Side chains at the interface of a ParE minibinder

A phenylalanine projects from a helix of ParE, a plasmid stabilization system protein from Burkholderiales, amid a patch of leucines and valines. Beside that patch runs the edge of a strand. A 68-residue minibinder covers both features.

Target sequence: MAALQWYLSDGGPAVAARFGQAVEQATQLLASMPQLGTPSHASPTRGWPLKRFPFTLVYRVQGERLTVIAVAHQSREPGYWVGRG

Starting binder: SPLPIEFSPEALALLNPRERRGYEALLRRVRRRAAGRVSAEELARRLYPVAYVFLAISHERRRREAAQ

Folding the sequences together gives this model.
Amino acid sequence: MAALQWYLSDGGPAVAARFGQAVEQATQLLASMPQLGTPSHASPTRGWPLKRFPFTLVYRVQGERLTVIAVAHQSREPGYWVGRG
Amino acid sequence: SPLPIEFSPEALALLNPRERRGYEALLRRVRRRAAGRVSAEELARRLYPVAYVFLAISHERRRREAAQ
């Protein structure tokens, strides 16, 4: 819902810019140190929480590339994303 | 040296038609604004948020549909 609001809101340029900065910072760090993300038991993926946003970047290293699989909404109550990755 | 970034083709294939049109339109807008003004590396950094936003939109839509 929040990501959709960023995209659809005419008043969301500031939020979109902060999201872009968070993504850029995370992407640069993980491209240089891909092992920093938390590994998953369920799949060969890792998770990295985006600072100040309720999203986790789900990725894996495939060959010599960092492949983004999902941007998953965080929940303190597990269950809604269990079994996805 | 840093690994190059890609977005999963399988994940992007899950965009529905409305989401895909929005994704492609926003990519074109970012490219137009950057045309002739930035390096290829800087262009890629400007495009990354578009993919992240639409992956988040698609994931949330599919989560809501699965909860019905």
């Amino acid at each position: 819902m929040a990501a959709l609001q960023w995209y659809l809101s005419d008043g969301g340029p500031a939020v979109a810019a902060r999201f872009g900065q968070a993504v850029e910072q995370a992407t640069q760090l993980l491209a240089s140190m891909p092992q920093l993300g938390t590994p998953s038991h369920a799949s060969p993926t890792r998770g990295w929480p985006l600072k100040r946003f309720p999203f986790t970047l789900v990725y894996r290293v495939q060959g010599e590339r960092l492949t983004v699989i999902a941007v998953a909404h965080q929940s303190r109550e597990p269950g809604y994303w269990v079994g996805r990755g | 040296s840093p690994l190059p970034i890609e977005f999963s083709p399988e994940a992007l294939a899950l965009l529905n038609p409305r989401e895909r049109r929005g994704y492609e339109a926003l990519l074109r807008r970012v490219r137009r604004r950057a045309a002739g003004r930035v390096s290829a590396e800087e262009l890629a950094r400007r495009l990354y948020p578009v993919a992240y936003v639409f992956l988040a939109i698609s994931h949330e839509r599919r989560r809501r549909e699965a909860a019905q």

All structures and binding effects described here are computed predictions, and none is an experimental measurement.

At the start, the binder's strand pairs with the target backbone at Leu66 and Val68, while its third helix lies across target Phe19, Val23 and Val71. Each step mutates the reference, meaning the best design so far, and is compared with it. Mutations carry forward only when a variant becomes the reference.

1. The L3I+I5V variant is predicted to bind more weakly than the reference. In the binder's opening loop, Ile3 keeps the backbone hydrogen bond to target Ala31 but loses leucine's contact with Val61. On the strand, Val5 touches the same target residues as Ile5: Thr27, Ala31 and Leu66. Both replacements are hydrophobic, so shape probably matters, though neither can be blamed alone.

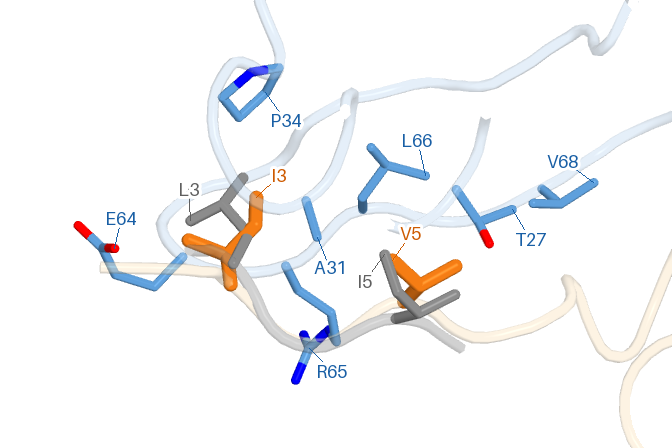
L3I+I5V near target Thr27, Ala31, Pro34 and Leu66, with old side chains gray, new ones orange and target residues blue. The close-ups each come from a single predicted structure, whose polar contacts are dashed; some don't hold up in repeat predictions, and the text doesn't count them.

2. According to the structural model, E6A+G22N greatly decreases binding, and no reliable complex emerges. Binder Glu6, on the strand, has a salt bridge to target Arg65 and a hydrogen bond to Thr67, which an alanine side chain cannot supply. Binder Gly22 has no stable target contact, but asparagine there might disturb the second helix.

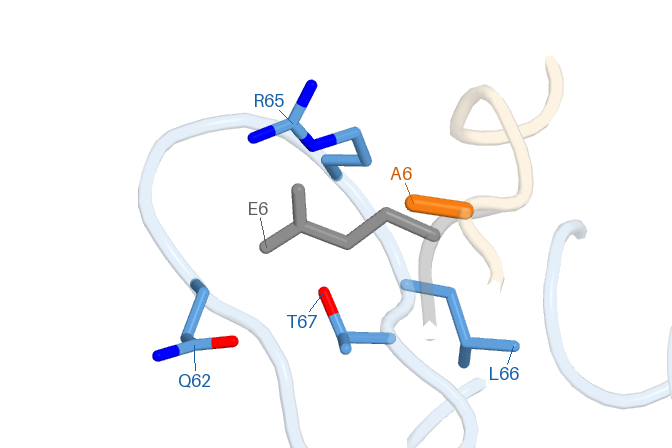
E6A beside target Arg65, Leu66 and Thr67.

3. Once E60M is introduced, predicted binding becomes much weaker, and the binder cannot be placed with confidence. In the reference, Glu60 on the third helix rests against target Met1. Methionine removes a charge there, but this small contact does not explain so large a loss.

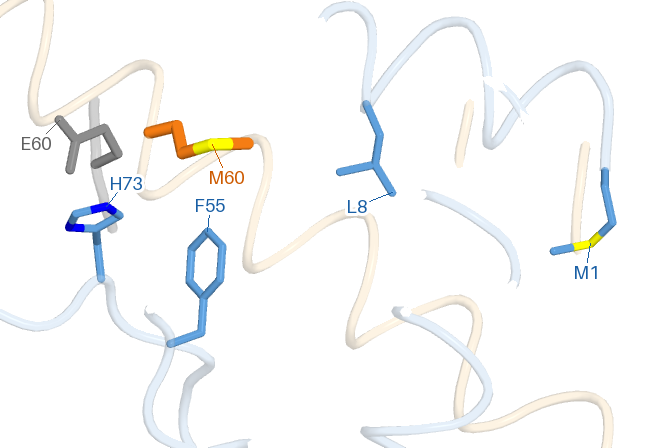
E60M with target Met1, Leu8, Phe55 and His73.

4. Predicted binding improves after L26S+H59D, and this variant becomes the reference. On the third helix, His59 touches target Ala72, whereas Asp59 forms a salt bridge with Arg84, packs against and hydrogen-bonds to Tyr80, and bonds through its backbone to Arg76. On the second helix, Ser26 gives up leucine's contact with target Tyr7. A carboxylate plausibly suits this arginine-bearing part of the target, although the two mutations are not tested apart.

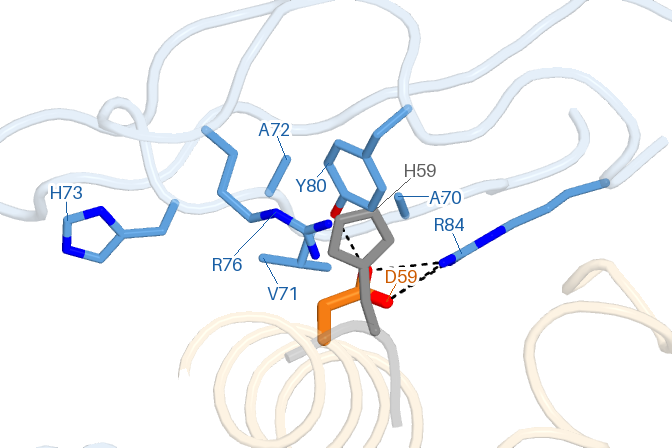
H59D among target Ala72, Arg76, Tyr80 and Arg84.

5. Set against the reference, the E6D+L55E variant is expected to bind far more weakly, with no dependable binding arrangement. Asp6 keeps the charge of Glu6 but has less reach toward target Arg65 and Thr67. Binder Leu55, on the third helix, only grazes target Val68 and Val71, and glutamate would bring a charge near those nonpolar groups. Either change could be responsible.

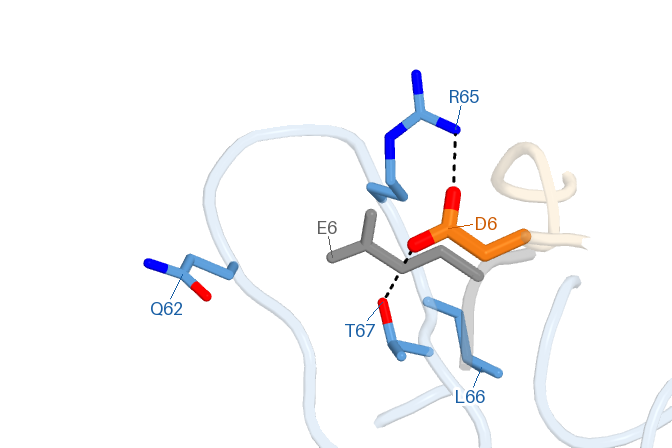
E6D alongside target Gln62, Arg65 and Thr67.

6. In the model, E60M on the present reference leaves binding about the same. Binder Glu60 now has no steady partner, while Met60 reaches target Met1, Leu4, Phe55 and His73. However, binder Asp59 loses its bonds to target Arg76 and Arg84, and binder Glu6 its salt bridge to Arg65, so the gains and losses may cancel. Compare step 3: one mutation can fare differently in different backgrounds.

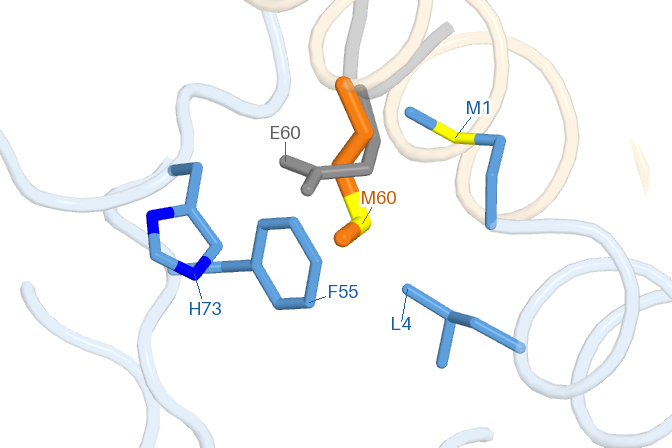
E60M with target Met1, Leu4, Phe55 and His73.

7. With L3M+S8T in place, the design is predicted to bind much more weakly, and its position on the target is uncertain. These sites flank the binder's strand. Leu3 nestles against target Pro34, Val61 and Leu66, while Ser8 touches target Ile69 and hydrogen-bonds to the backbones of Val68 and Arg84. A longer methionine or a branched threonine might unsettle its end of the strand.

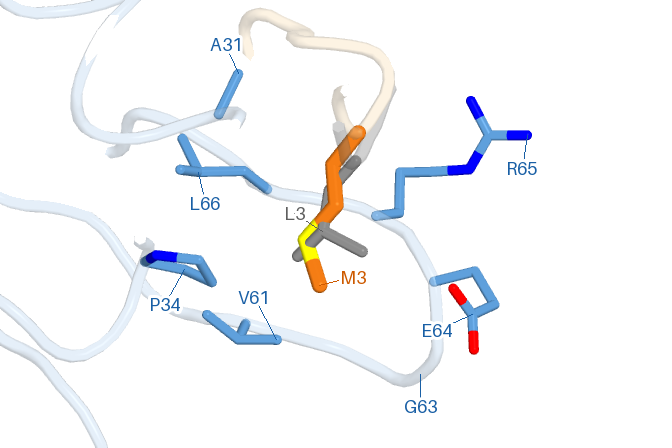
L3M near target Pro34, Val61 and Leu66.

8. Computed binding deteriorates after L3V. Binder Val3 retains the backbone bond to target Ala31 and the contacts with Pro34 and Glu64, but loses Val61, Arg65 and Leu66. Valine appears too short to fill the space that leucine occupies.

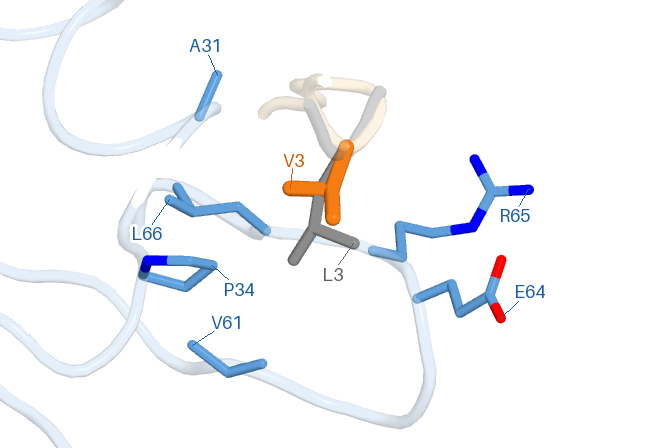
L3V with target Ala31, Pro34, Val61 and Leu66.

9. The Y52R+R63K variant binds far more weakly than the reference in the prediction, which yields no trustworthy complex. Binder Tyr52 lies against target Val23, Leu57, Val68 and Val71 and hydrogen-bonds to Thr27. Farther along the third helix, Arg63 touches target Arg76. Putting a charge into the tyrosine's hydrophobic seat seems the likelier problem, but the lysine's share is unknown.

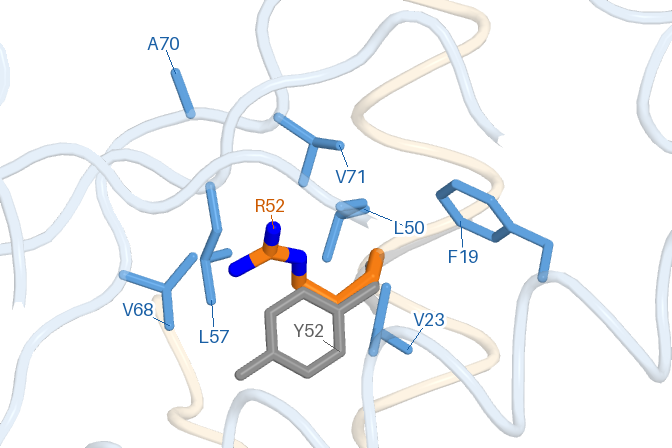
Y52R, with the variant laid onto the earlier design's pose, among target Phe19, Val23, Leu57 and Val68.

10. The model indicates that S58E sharply decreases binding, leaving no well-defined bound position. Ser58, on the binder's third helix, has no lasting contact with the target, so the contacts offer no explanation.

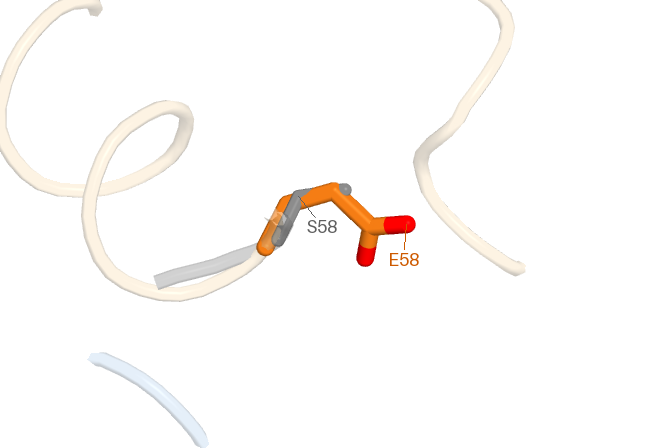
S58E, with no target residue close enough to be drawn.

11. Once S8I is made, expected binding becomes far weaker, and the complex cannot be modelled reliably. Binder Ser8 sits at the end of the paired strand, against target Ile69 and the backbones of Val68 and Arg84. Isoleucine removes the hydroxyl and adds a branched, bulky group. Crowding would fit both this result and the threonine variant of step 7.

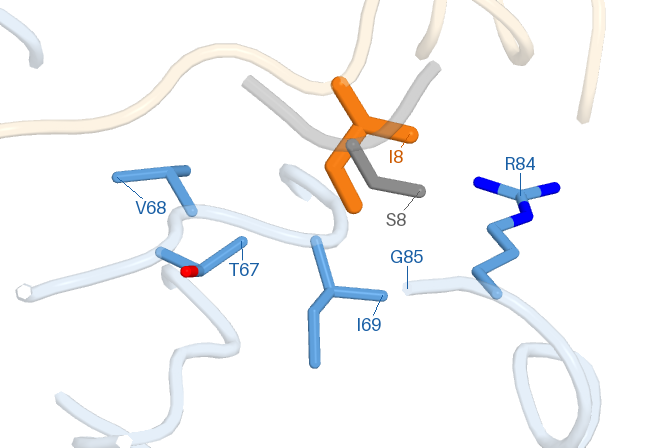
S8I beside target Val68, Ile69 and Arg84.

12. Modelled binding deteriorates greatly after A56M+D59Y, with no convincing placement of the binder. On the third helix, small Ala56 faces target Val71, where methionine may not fit. Tyrosine at binder position 59 cannot reproduce aspartate's salt bridge to target Arg84. Added bulk, lost charge or both could account for the result.

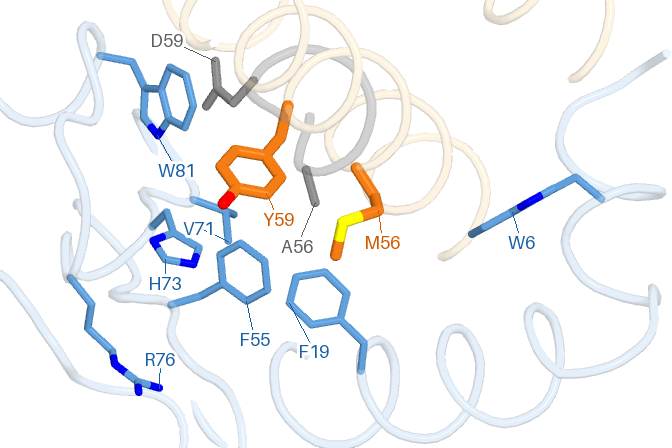
A56M+D59Y near target Phe19, Phe55, Val71 and Arg76.

13. Compared with the reference, the L3R variant is predicted to bind far more weakly. Binder Arg3 keeps the backbone bond to target Ala31 and most of leucine's neighbors, but loses Leu66. Elsewhere, target Thr27 switches its hydrogen bond from binder Tyr52 to Tyr48. A long, charged side chain probably fits poorly in a recess where even valine is disfavored relative to leucine.

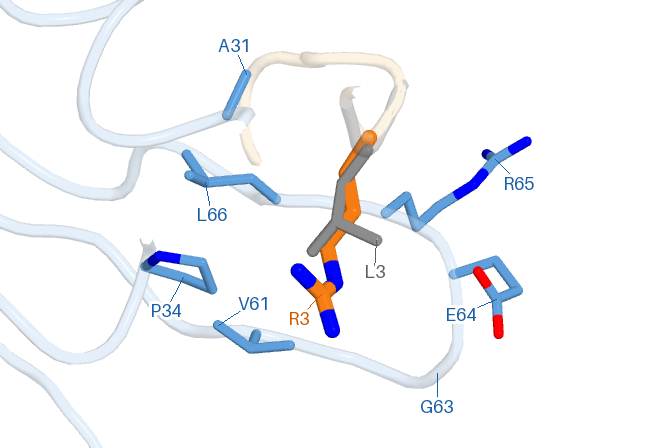
L3R among target Pro34, Val61, Glu64 and Leu66.

14. According to the model, R64Y strongly decreases binding. Neither arginine nor tyrosine at this position, late in the binder's third helix, holds a steady target contact in this comparison, so the cause is unclear.

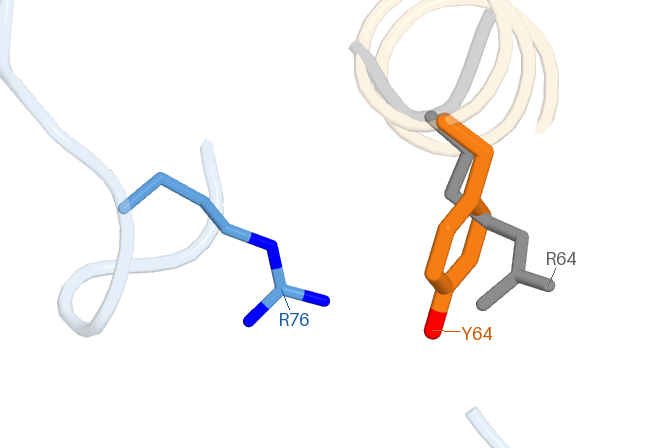
R64Y near target Arg76, with the old binder laid onto the new pose.

15. Once Y48R is introduced, the design is predicted to bind much more tightly, and it becomes the reference. Tyr48, on the third helix, has no stable partner, whereas Arg48 lies against target Glu24 and forms a salt bridge with it. Binder Tyr52 also gains a hydrogen bond to Glu24 while losing target Leu57 and Val68, and binder Ala56 gains contact with Phe19. The benefit plausibly comes from arginine and tyrosine engaging the same carboxylate.

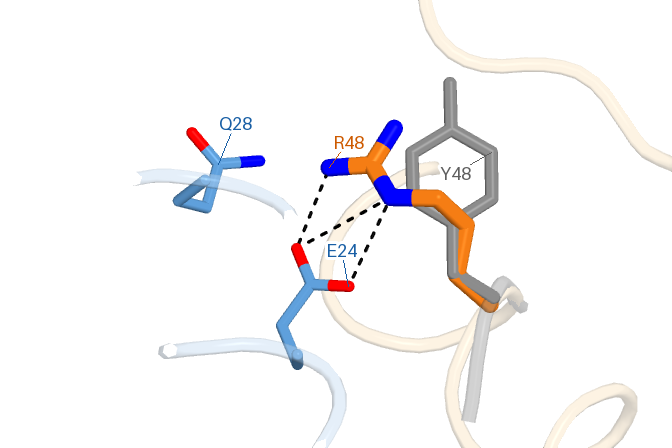
Y48R with target Glu24 and Gln28.

16. Predicted binding deteriorates after R48H+E60I. Binder His48 hydrogen-bonds to target Thr27 instead of pairing with Glu24. That glutamate also loses its bond to binder Tyr52, though it gains a salt bridge to binder Arg45. Ile60 meets target Phe55 and His73, where Glu60 only brushes the surface. Histidine, shorter and mostly neutral, is probably a poor substitute for arginine, but the isoleucine's effect is not isolated.

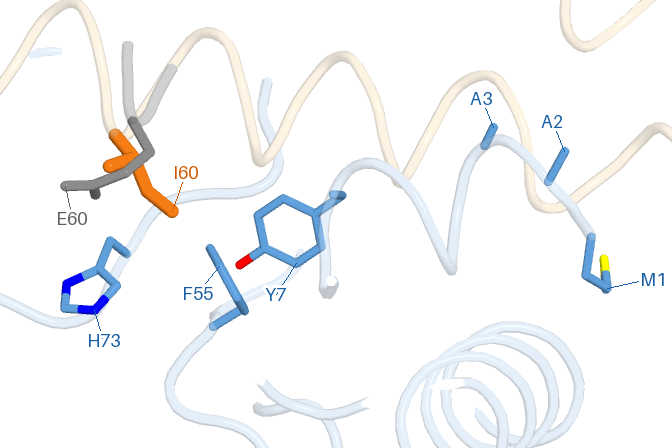
E60I near target Met1, Phe55 and His73.

17. The R48M variant is expected to bind far more weakly than the reference. Binder Met48 rests on target Thr27, and both it and binder Tyr52 are out of contact with Glu24. Binder Arg45 again bridges to that glutamate without making up the loss. Since methionine is long but uncharged, the result suggests that arginine's charged tip is what matters at position 48.

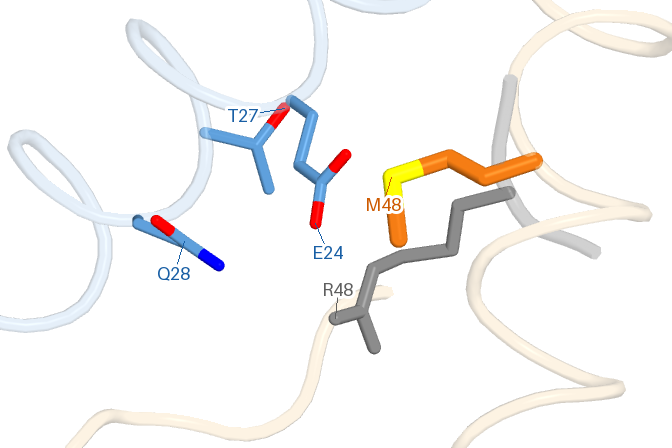
R48M with target Glu24, Thr27 and Gln28.

The best design overall is the variant from step 15, which carries L26S+Y48R+H59D and is predicted to bind far better than the start.

Final binder: SPLPIEFSPEALALLNPRERRGYEASLRRVRRRAAGRVSAEELARRLRPVAYVFLAISDERRRREAAQ

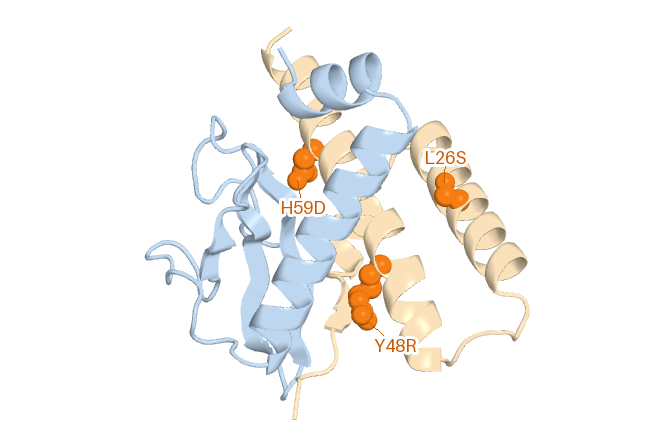
The whole final complex, with the target pale blue, the binder pale orange and the side chains of L26S+Y48R+H59D as orange spheres.

For this target, the predictions favor a binder strand paired with the backbone of target Leu66 and Val68, flanked by leucine at binder position 3 and a small serine at position 8. Single mutations support both choices. Binder Ile5 and Glu6 also appear worth keeping, although that evidence comes from paired mutations.

On the third helix, the predictions favor an uncharged center between two charged anchors. Binder Arg48 pairs with target Glu24 and is the best-supported gain. Binder Asp59, tested only alongside other changes, meets target Tyr80 and Arg84. Between them, binder Tyr52 and Ala56 cover the patch around target Phe19 and Val23.

The models disfavor shortening or charging binder position 3, enlarging position 8 and removing the charge at 48. Less certainly, they argue against charge at 52 or 55 and bulk at 56 or 59. Extra hydrophobic contact at 60 brings no clear predicted benefit, and the results at 58 and 64 show that a position without steady target contacts is not necessarily free to change.